A surface crowded with arginines poses a chemical problem: their charged tips call for acidic or polar partners, while their long stems and hydrophobic neighbours offer room for nonpolar packing. The site here was such a surface, on a methyltransferase type 11 domain-containing protein from Actinomycetaceae.

Target sequence: MNPFDIASPEYASVRPAYPVSVVDQLVEMTRRGLADHSAGKSDLAGEQRPRIADIGAGTGKMSALIAERGICVEAVEPSEAMRQQMSEALEERSPCWRHLIAIHDGTAEDTGLPTGSVDLVVYAQSWHWVDEELASHEASRILKDRGGIGVVWNQMDVSIPWVHRLTRIMRSGDVHRPDKPPSFSSQFTEPVLGLVNFEECITPEDILRLGTTRSSYLRQNETGRARMQDNLRWYLYEHLAYEPGKPVTIPYMTLMWTAHKR

Starting minibinder, 85 residues: MKLTFKGLTQGEWAAMTPEEKAIVLNQAIEEIRSKGADVTKEGIIEFIKNYKGDGQDLDLIAEILADSLPEISLHELDDVLDDMD

Structure prediction before any mutation:
Amino acid sequence: MNPFDIASPEYASVRPAYPVSVVDQLVEMTRRGLADHSAGKSDLAGEQRPRIADIGAGTGKMSALIAERGICVEAVEPSEAMRQQMSEALEERSPCWRHLIAIHDGTAEDTGLPTGSVDLVVYAQSWHWVDEELASHEASRILKDRGGIGVVWNQMDVSIPWVHRLTRIMRSGDVHRPDKPPSFSSQFTEPVLGLVNFEECITPEDILRLGTTRSSYLRQNETGRARMQDNLRWYLYEHLAYEPGKPVTIPYMTLMWTAHKR
Amino acid sequence: MKLTFKGLTQGEWAAMTPEEKAIVLNQAIEEIRSKGADVTKEGIIEFIKNYKGDGQDLDLIAEILADSLPEISLHELDDVLDDMD
Repeated sequence: MNPFDIASPEYASVRPAYPVSVVDQLVEMTRRGLADHSAGKSDLAGEQRPRIADIGAGTGKMSALIAERGICVEAVEPSEAMRQQMSEALEERSPCWRHLIAIHDGTAEDTGLPTGSVDLVVYAQSWHWVDEELASHEASRILKDRGGIGVVWNQMDVSIPWVHRLTRIMRSGDVHRPDKPPSFSSQFTEPVLGLVNFEECITPEDILRLGTTRSSYLRQNETGRARMQDNLRWYLYEHLAYEPGKPVTIPYMTLMWTAHKR
Repeated sequence: MKLTFKGLTQGEWAAMTPEEKAIVLNQAIEEIRSKGADVTKEGIIEFIKNYKGDGQDLDLIAEILADSLPEISLHELDDVLDDMD
């Protein structure tokens, strides 16, 4: 159980988890890299557990998914508030895998992790904030030989017109596209896209609540906030004619870009 | 009483009579022309890319234009708007 996700109908209708296949692919990349490294290099493999750096870990949602699969996680997050929230959640829930997560004060550009210390670095919902050149250099430094890099974006599927309009009304930042890869430094192979479509069933009231959590909403004055919520209510209940309290299916996609150190 | 797209909600626009909608549409067209753009698909995209006002007003203008001009799809305009955010 992910300690940062409350297993309840309310939480399930607020924000989607990452698809199982996405997390499984990150784990598979980690284990393949470890096997390659051990076969050709150090004979100290007995001390080398699979290890992933979760960069910009936030409150630890991706870290937990990785750790529950038995992988060591270096969770790097510059926000003290988010690190404290992650630590409190791990302590409160006391999952059996909590010892696999180490929490670090660092940035994508300066993680504080040792050179050659991890098999994979992952940026879940965080790459759009980094300096791509500096973050790529830091990723290359902390990665073992032939280590992998992964950039993951969960978002609503804006290829569908009604969903696209929904994201415009919410100003939700669902702007990542399959034809716009992240830019890694020349130390990495070209990014490869893994795209996974999935659906979430949440109520119109949950969508309204989601709208109030966005930075675009919070930056508005009282009039702007009321206008955004009025537009969202009209769209859901009058234009789309959704029934109050009845979950609706929202198409999502995960964009996962992967590469390896050359 | 002066009808304007500025500050207008989607629901208010949808509830307007055809006569009221025509007034608001003409105001949007005048805004486009005042910025030197033609009322064509290409001119409207250029207008949107250069808009300096309230982003919610711009979102409504896109809907008004897509509703009123058959050669323009709202989905296309939403792509343009995404690139500006």

Every structure and outcome below was computed, and none was measured. Each design was made from the best so far, called the working design, and compared with it.

## Design 1: position 81

Changing the binder's leucine 81 to tryptophan put the design far behind in the prediction. Leu81, in helix 5, had rested against the target's Arg168. The indole may have been too bulky there, but no reliable binding arrangement emerged to confirm this.

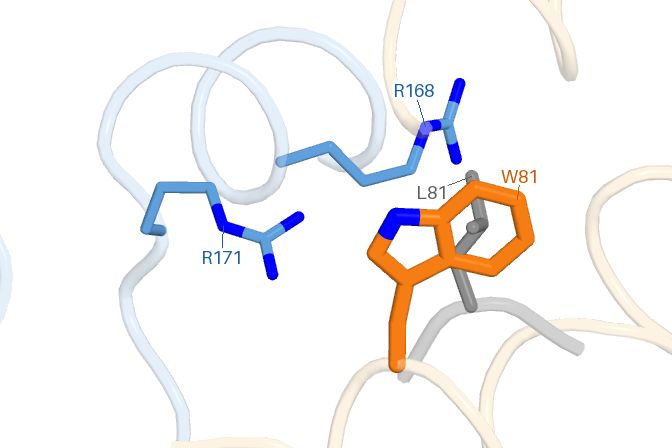
Leucine 81 to tryptophan beside target Arg168 and Arg171, with the old side chain gray, the new one orange and target residues blue. These views use one predicted model apiece and draw its polar contacts as dashes; the text follows the consensus of the predictions, so the two can differ.

## Design 2: position 9

With threonine 9 to valine, the binder came out far behind. This loop residue had only grazed target Arg227, Asp230 and Asn231, yet the variant could not be placed with confidence. Valine is similar in size but lacks the hydroxyl, suggesting that polarity mattered.

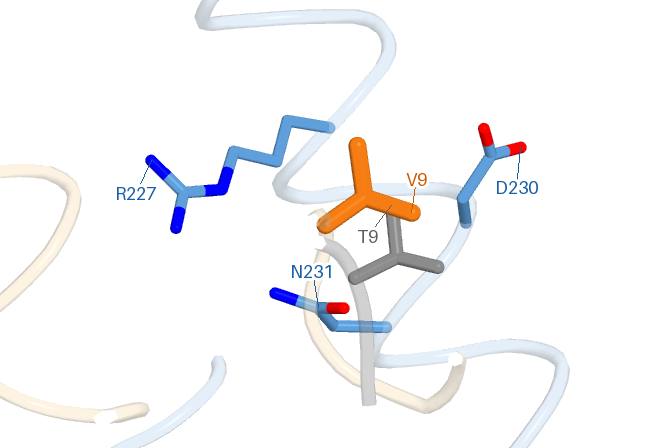
Threonine 9 to valine, overlaid near target Arg227, Asp230 and Asn231.

## Design 3: positions 8 and 63

Pairing leucine 8 to valine with glutamate 63 to histidine left the binder about level in the prediction, and neither substitution was kept. Loop position 8 still hydrogen-bonded to target Arg227 through its backbone. In helix 4, Glu63's salt bridge to target Arg165 gave way to glancing contact with Arg165 and Trp234, so that bridge appeared dispensable.

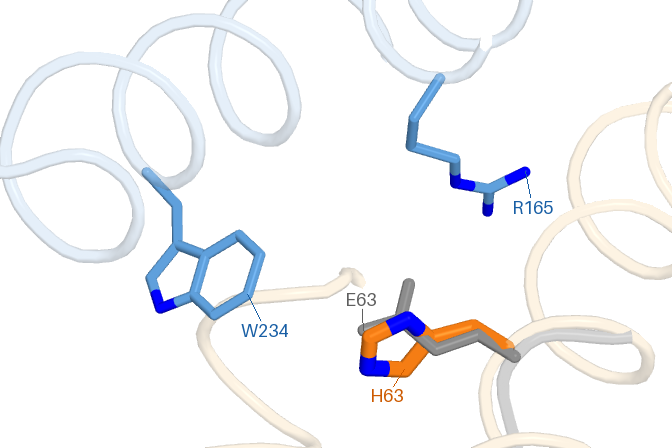
Glutamate 63 to histidine beside target Arg165 and Trp234.

## Design 4: position 11

The substitution of glycine 11 to leucine came out far behind. Gly11, in the binder's helix 1, had just brushed target Trp234. Leucine yielded no dependable complex, perhaps because there was little room for a side chain.

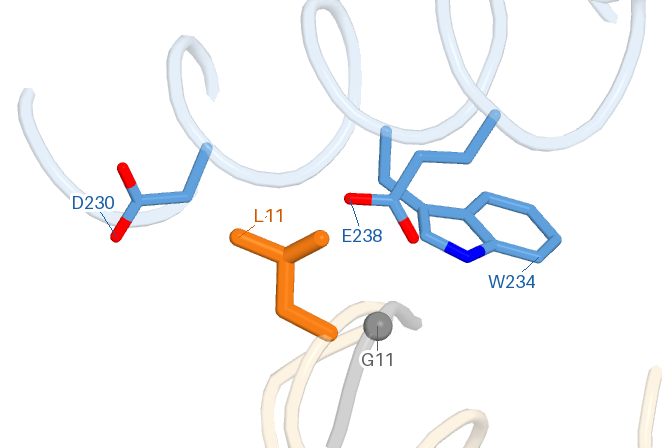
Glycine 11 to leucine, overlaid near target Asp230, Trp234 and Glu238.

## Design 5: position 82

Trimming the binder's aspartate 82 to alanine left it far behind in the prediction. From helix 5, Asp82 had hydrogen-bonded to target His164, formed salt bridges with Arg168 and Arg177, and leaned on Val175. A methyl group cannot supply those polar interactions, which probably explains why the binder's placement became uncertain.

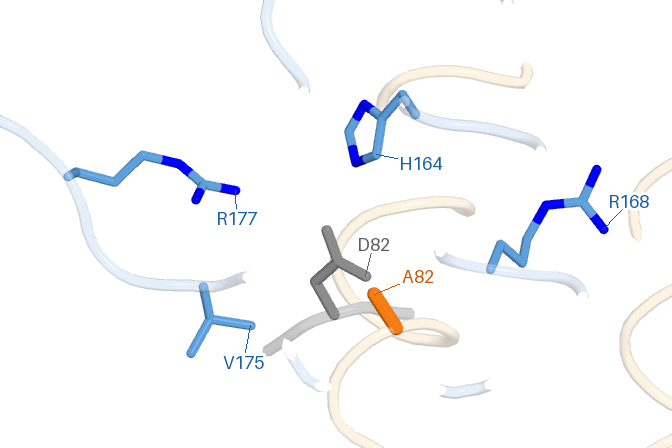
Aspartate 82 to alanine among target His164, Arg168, Val175 and Arg177.

## Design 6: positions 74 and 79

A binder carrying leucine 74 to phenylalanine and aspartate 79 to lysine fell far behind. In helix 5, Leu74 had lain against target Arg165 and Asp79 had paired with Arg177. No convincing complex remained, and either added bulk or charge repulsion could have been responsible.

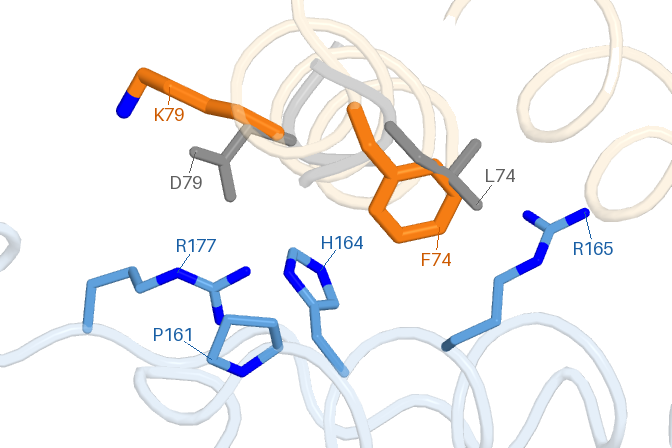
Leucine 74 to phenylalanine and aspartate 79 to lysine, overlaid near target Pro161, His164, Arg165 and Arg177.

## Design 7: position 5

The prediction placed phenylalanine 5 to aspartate far behind. Phe5, in a binder loop, had scarcely reached target Arg227, so its contacts did not explain the loss of a well-defined complex. The ring may have supported the binder's own fold.

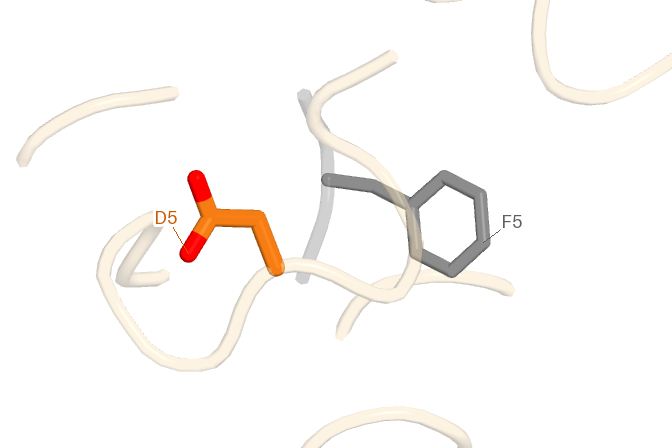
Phenylalanine 5 to aspartate, overlaid, with no target residue near enough to draw.

## Design 8: positions 10 and 56

Together, glutamine 10 to tyrosine and glutamine 56 to lysine came out far behind. The binder's Gln10, in helix 1, had packed against target Asn231 and Trp234. Its Gln56, in helix 4, had hydrogen-bonded to the backbone of target Gly224 and Met228 while lying against Arg227. The variant had no trustworthy placement. A positive lysine beside that arginine was a plausible cause, although this design could not separate the substitutions.

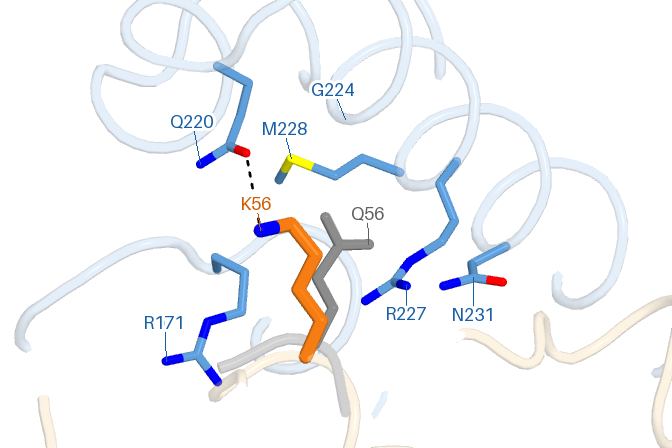
Glutamine 56 to lysine near target Gly224, Arg227 and Met228.

## Design 9: positions 9 and 10

Combining threonine 9 to asparagine with glutamine 10 to tyrosine brought the binder out ahead in the prediction, and this replaced the start as the working design. Asn9 stayed polar and settled against target Asn231, which threonine had only skimmed. Tyr10 kept the backbone hydrogen bond to Asn231 and the packing against Asn231 and Trp234, while also reaching target Ile169 and hydrogen-bonding to Arg165.

An aromatic ring with a polar tip plausibly suited this mixed patch, though neither substitution could be credited alone. The result also made Lys56 the likelier culprit in design 8.

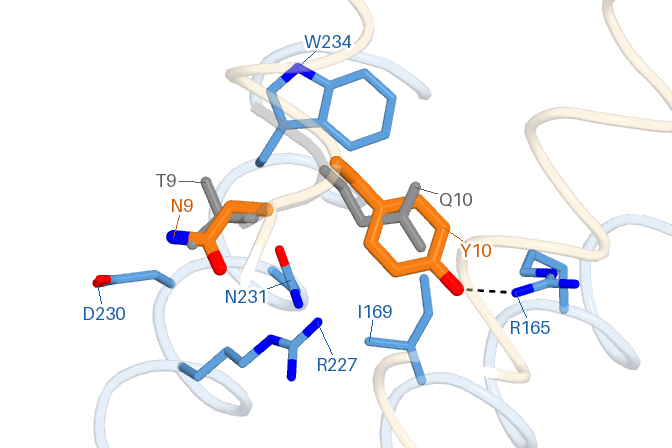
Threonine 9 to asparagine and glutamine 10 to tyrosine near target Arg165, Ile169, Asn231 and Trp234.

## Design 10: position 78

Aspartate 78 to phenylalanine came out ahead and joined Asn9 and Tyr10 in the working design. In the binder's helix 5, Asp78 had packed against target His164 and Arg168 and formed a salt bridge with Arg165. Phe78 lay against all of them. Covering the histidine and the arginine stems was apparently worth more than the charge pair.

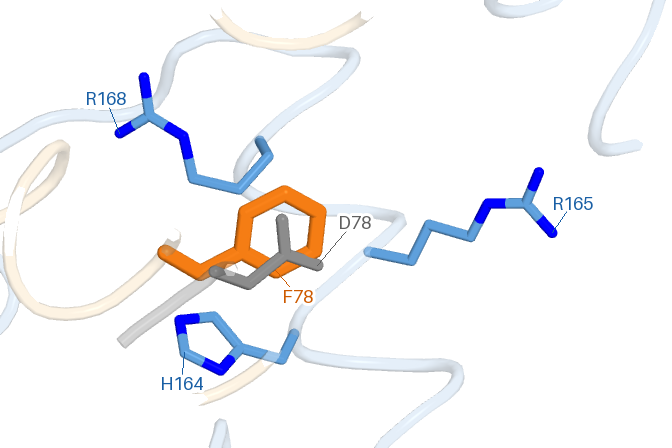
Aspartate 78 to phenylalanine beside target His164, Arg165 and Arg168.

## Design 11: position 82

Changing aspartate 82 to phenylalanine sent the binder far behind the working design. The hydrogen bond to target His164 and salt bridge to Arg168 disappeared, and the binder docked differently, with Phe82 against target Arg165 and Ile169. As with alanine, the missing carboxylate was the likely cause.

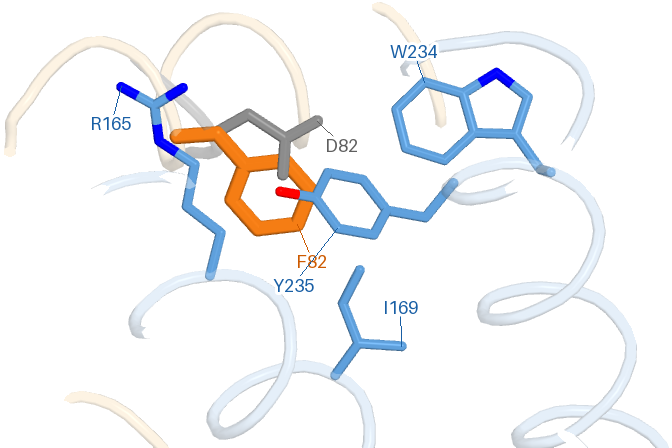
Aspartate 82 to phenylalanine, overlaid near target Arg165, Ile169, Trp234 and Tyr235.

## Design 12: position 78

On going from phenylalanine 78 to tryptophan, the binder dropped far behind in the prediction. It adopted another orientation, in which Trp78 kept contact with target Arg165 but left His164 and Arg168 for Ile169, Asn231 and Trp234. The larger ring may not have fitted where phenylalanine had.

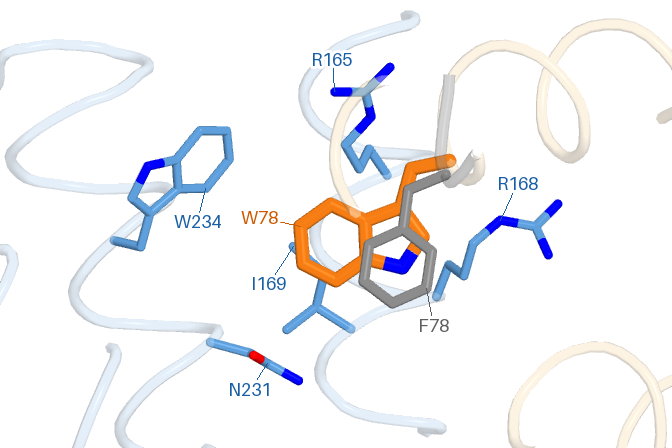
Phenylalanine 78 to tryptophan, overlaid near target Arg165, Arg168, Ile169, Asn231 and Trp234.

## Design 13: positions 75 and 81

Histidine 75 to tyrosine with leucine 81 to tyrosine came out behind. In the binder's helix 5, Tyr75 traded a hydrogen bond to target His164 for one to the backbone of Pro161, while Tyr81 still lay against Arg168. Elsewhere, binder Asn9 lost its packing against target Asn231, and binder Asp59 its salt bridge with Arg168. The larger rings may have nudged the interface out of register.

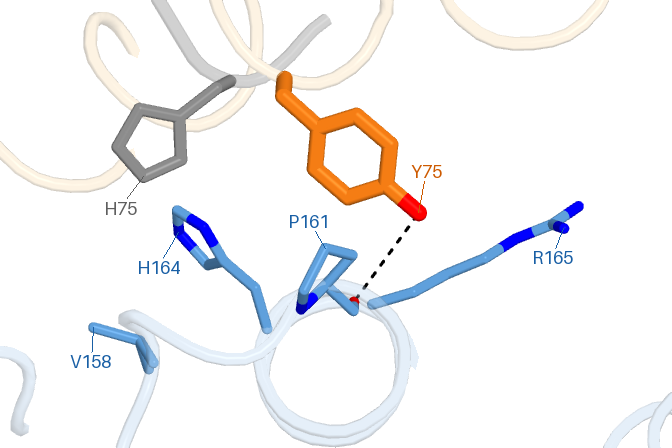
Histidine 75 to tyrosine near target Val158, Pro161, His164 and Arg165.

## Design 14: positions 57 and 85

The prediction put aspartate 57 to proline with aspartate 85 to proline far behind. The binder's Asp57, in helix 4, had paired with target Arg227, and its terminal Asp85 with Arg168. Neither proline held a lasting contact, and binder Asn9, Asp54 and Gly55 lost interactions too. Both the missing charges and distortion of the helix by proline could have contributed.

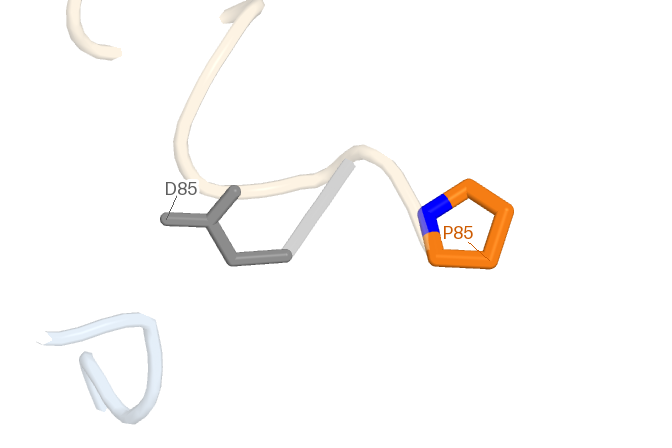
Aspartate 85 to proline, overlaid, with no target residue near enough to draw.

## Design 15: position 82

With aspartate 82 to valine, the binder came out far behind. Val82 rested against target Arg165 in place of the contacts with His164, Arg168 and Val175, and binder Asn9 no longer packed against target Asn231. Small, branched and aromatic replacements had all fared poorly, pointing to a need for aspartate's polar chemistry.

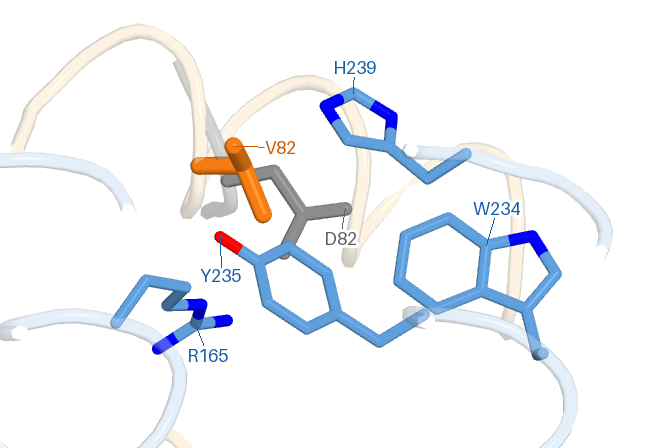
Aspartate 82 to valine, overlaid near target Arg165, Trp234, Tyr235 and His239.

## What the target wanted

Design 10 was the best overall and came out far ahead of the start, with a confidently predicted interface. It carried threonine 9 to asparagine, glutamine 10 to tyrosine and aspartate 78 to phenylalanine.

Final sequence: MKLTFKGLNYGEWAAMTPEEKAIVLNQAIEEIRSKGADVTKEGIIEFIKNYKGDGQDLDLIAEILADSLPEISLHELFDVLDDMD

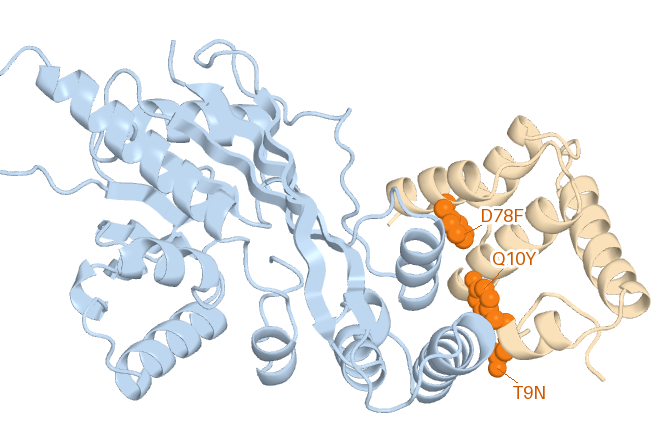
The final complex, with the target pale blue, the binder pale orange and side chains that differ from the start as orange spheres.

The predictions favored an acidic binder with selectively placed aromatic rings. Asp82, facing target His164 and Arg168, was the best-supported requirement. Binder Asp54 and Asp57 paired with target Arg227, Asp59 and Asp85 with Arg168, and Asp83 with Arg177 and Lys180, though none was tested alone. Salt bridges to target Arg165 seemed less important.

For packing, the predictions favored phenylalanine at binder position 78 over aspartate or tryptophan, and Tyr10 against target Ile169 and Trp234, accompanied by a polar Asn9. They also supported keeping Phe5, Gly11, Leu81 and probably Gln56, with its hydrogen bonds to the target's backbone. They argued against nonpolar residues at 82, valine at 9 and tryptophan at 78 or 81. Less certainly, since these came in pairs, they disfavored lysines facing the target's arginines and prolines in place of interface aspartates.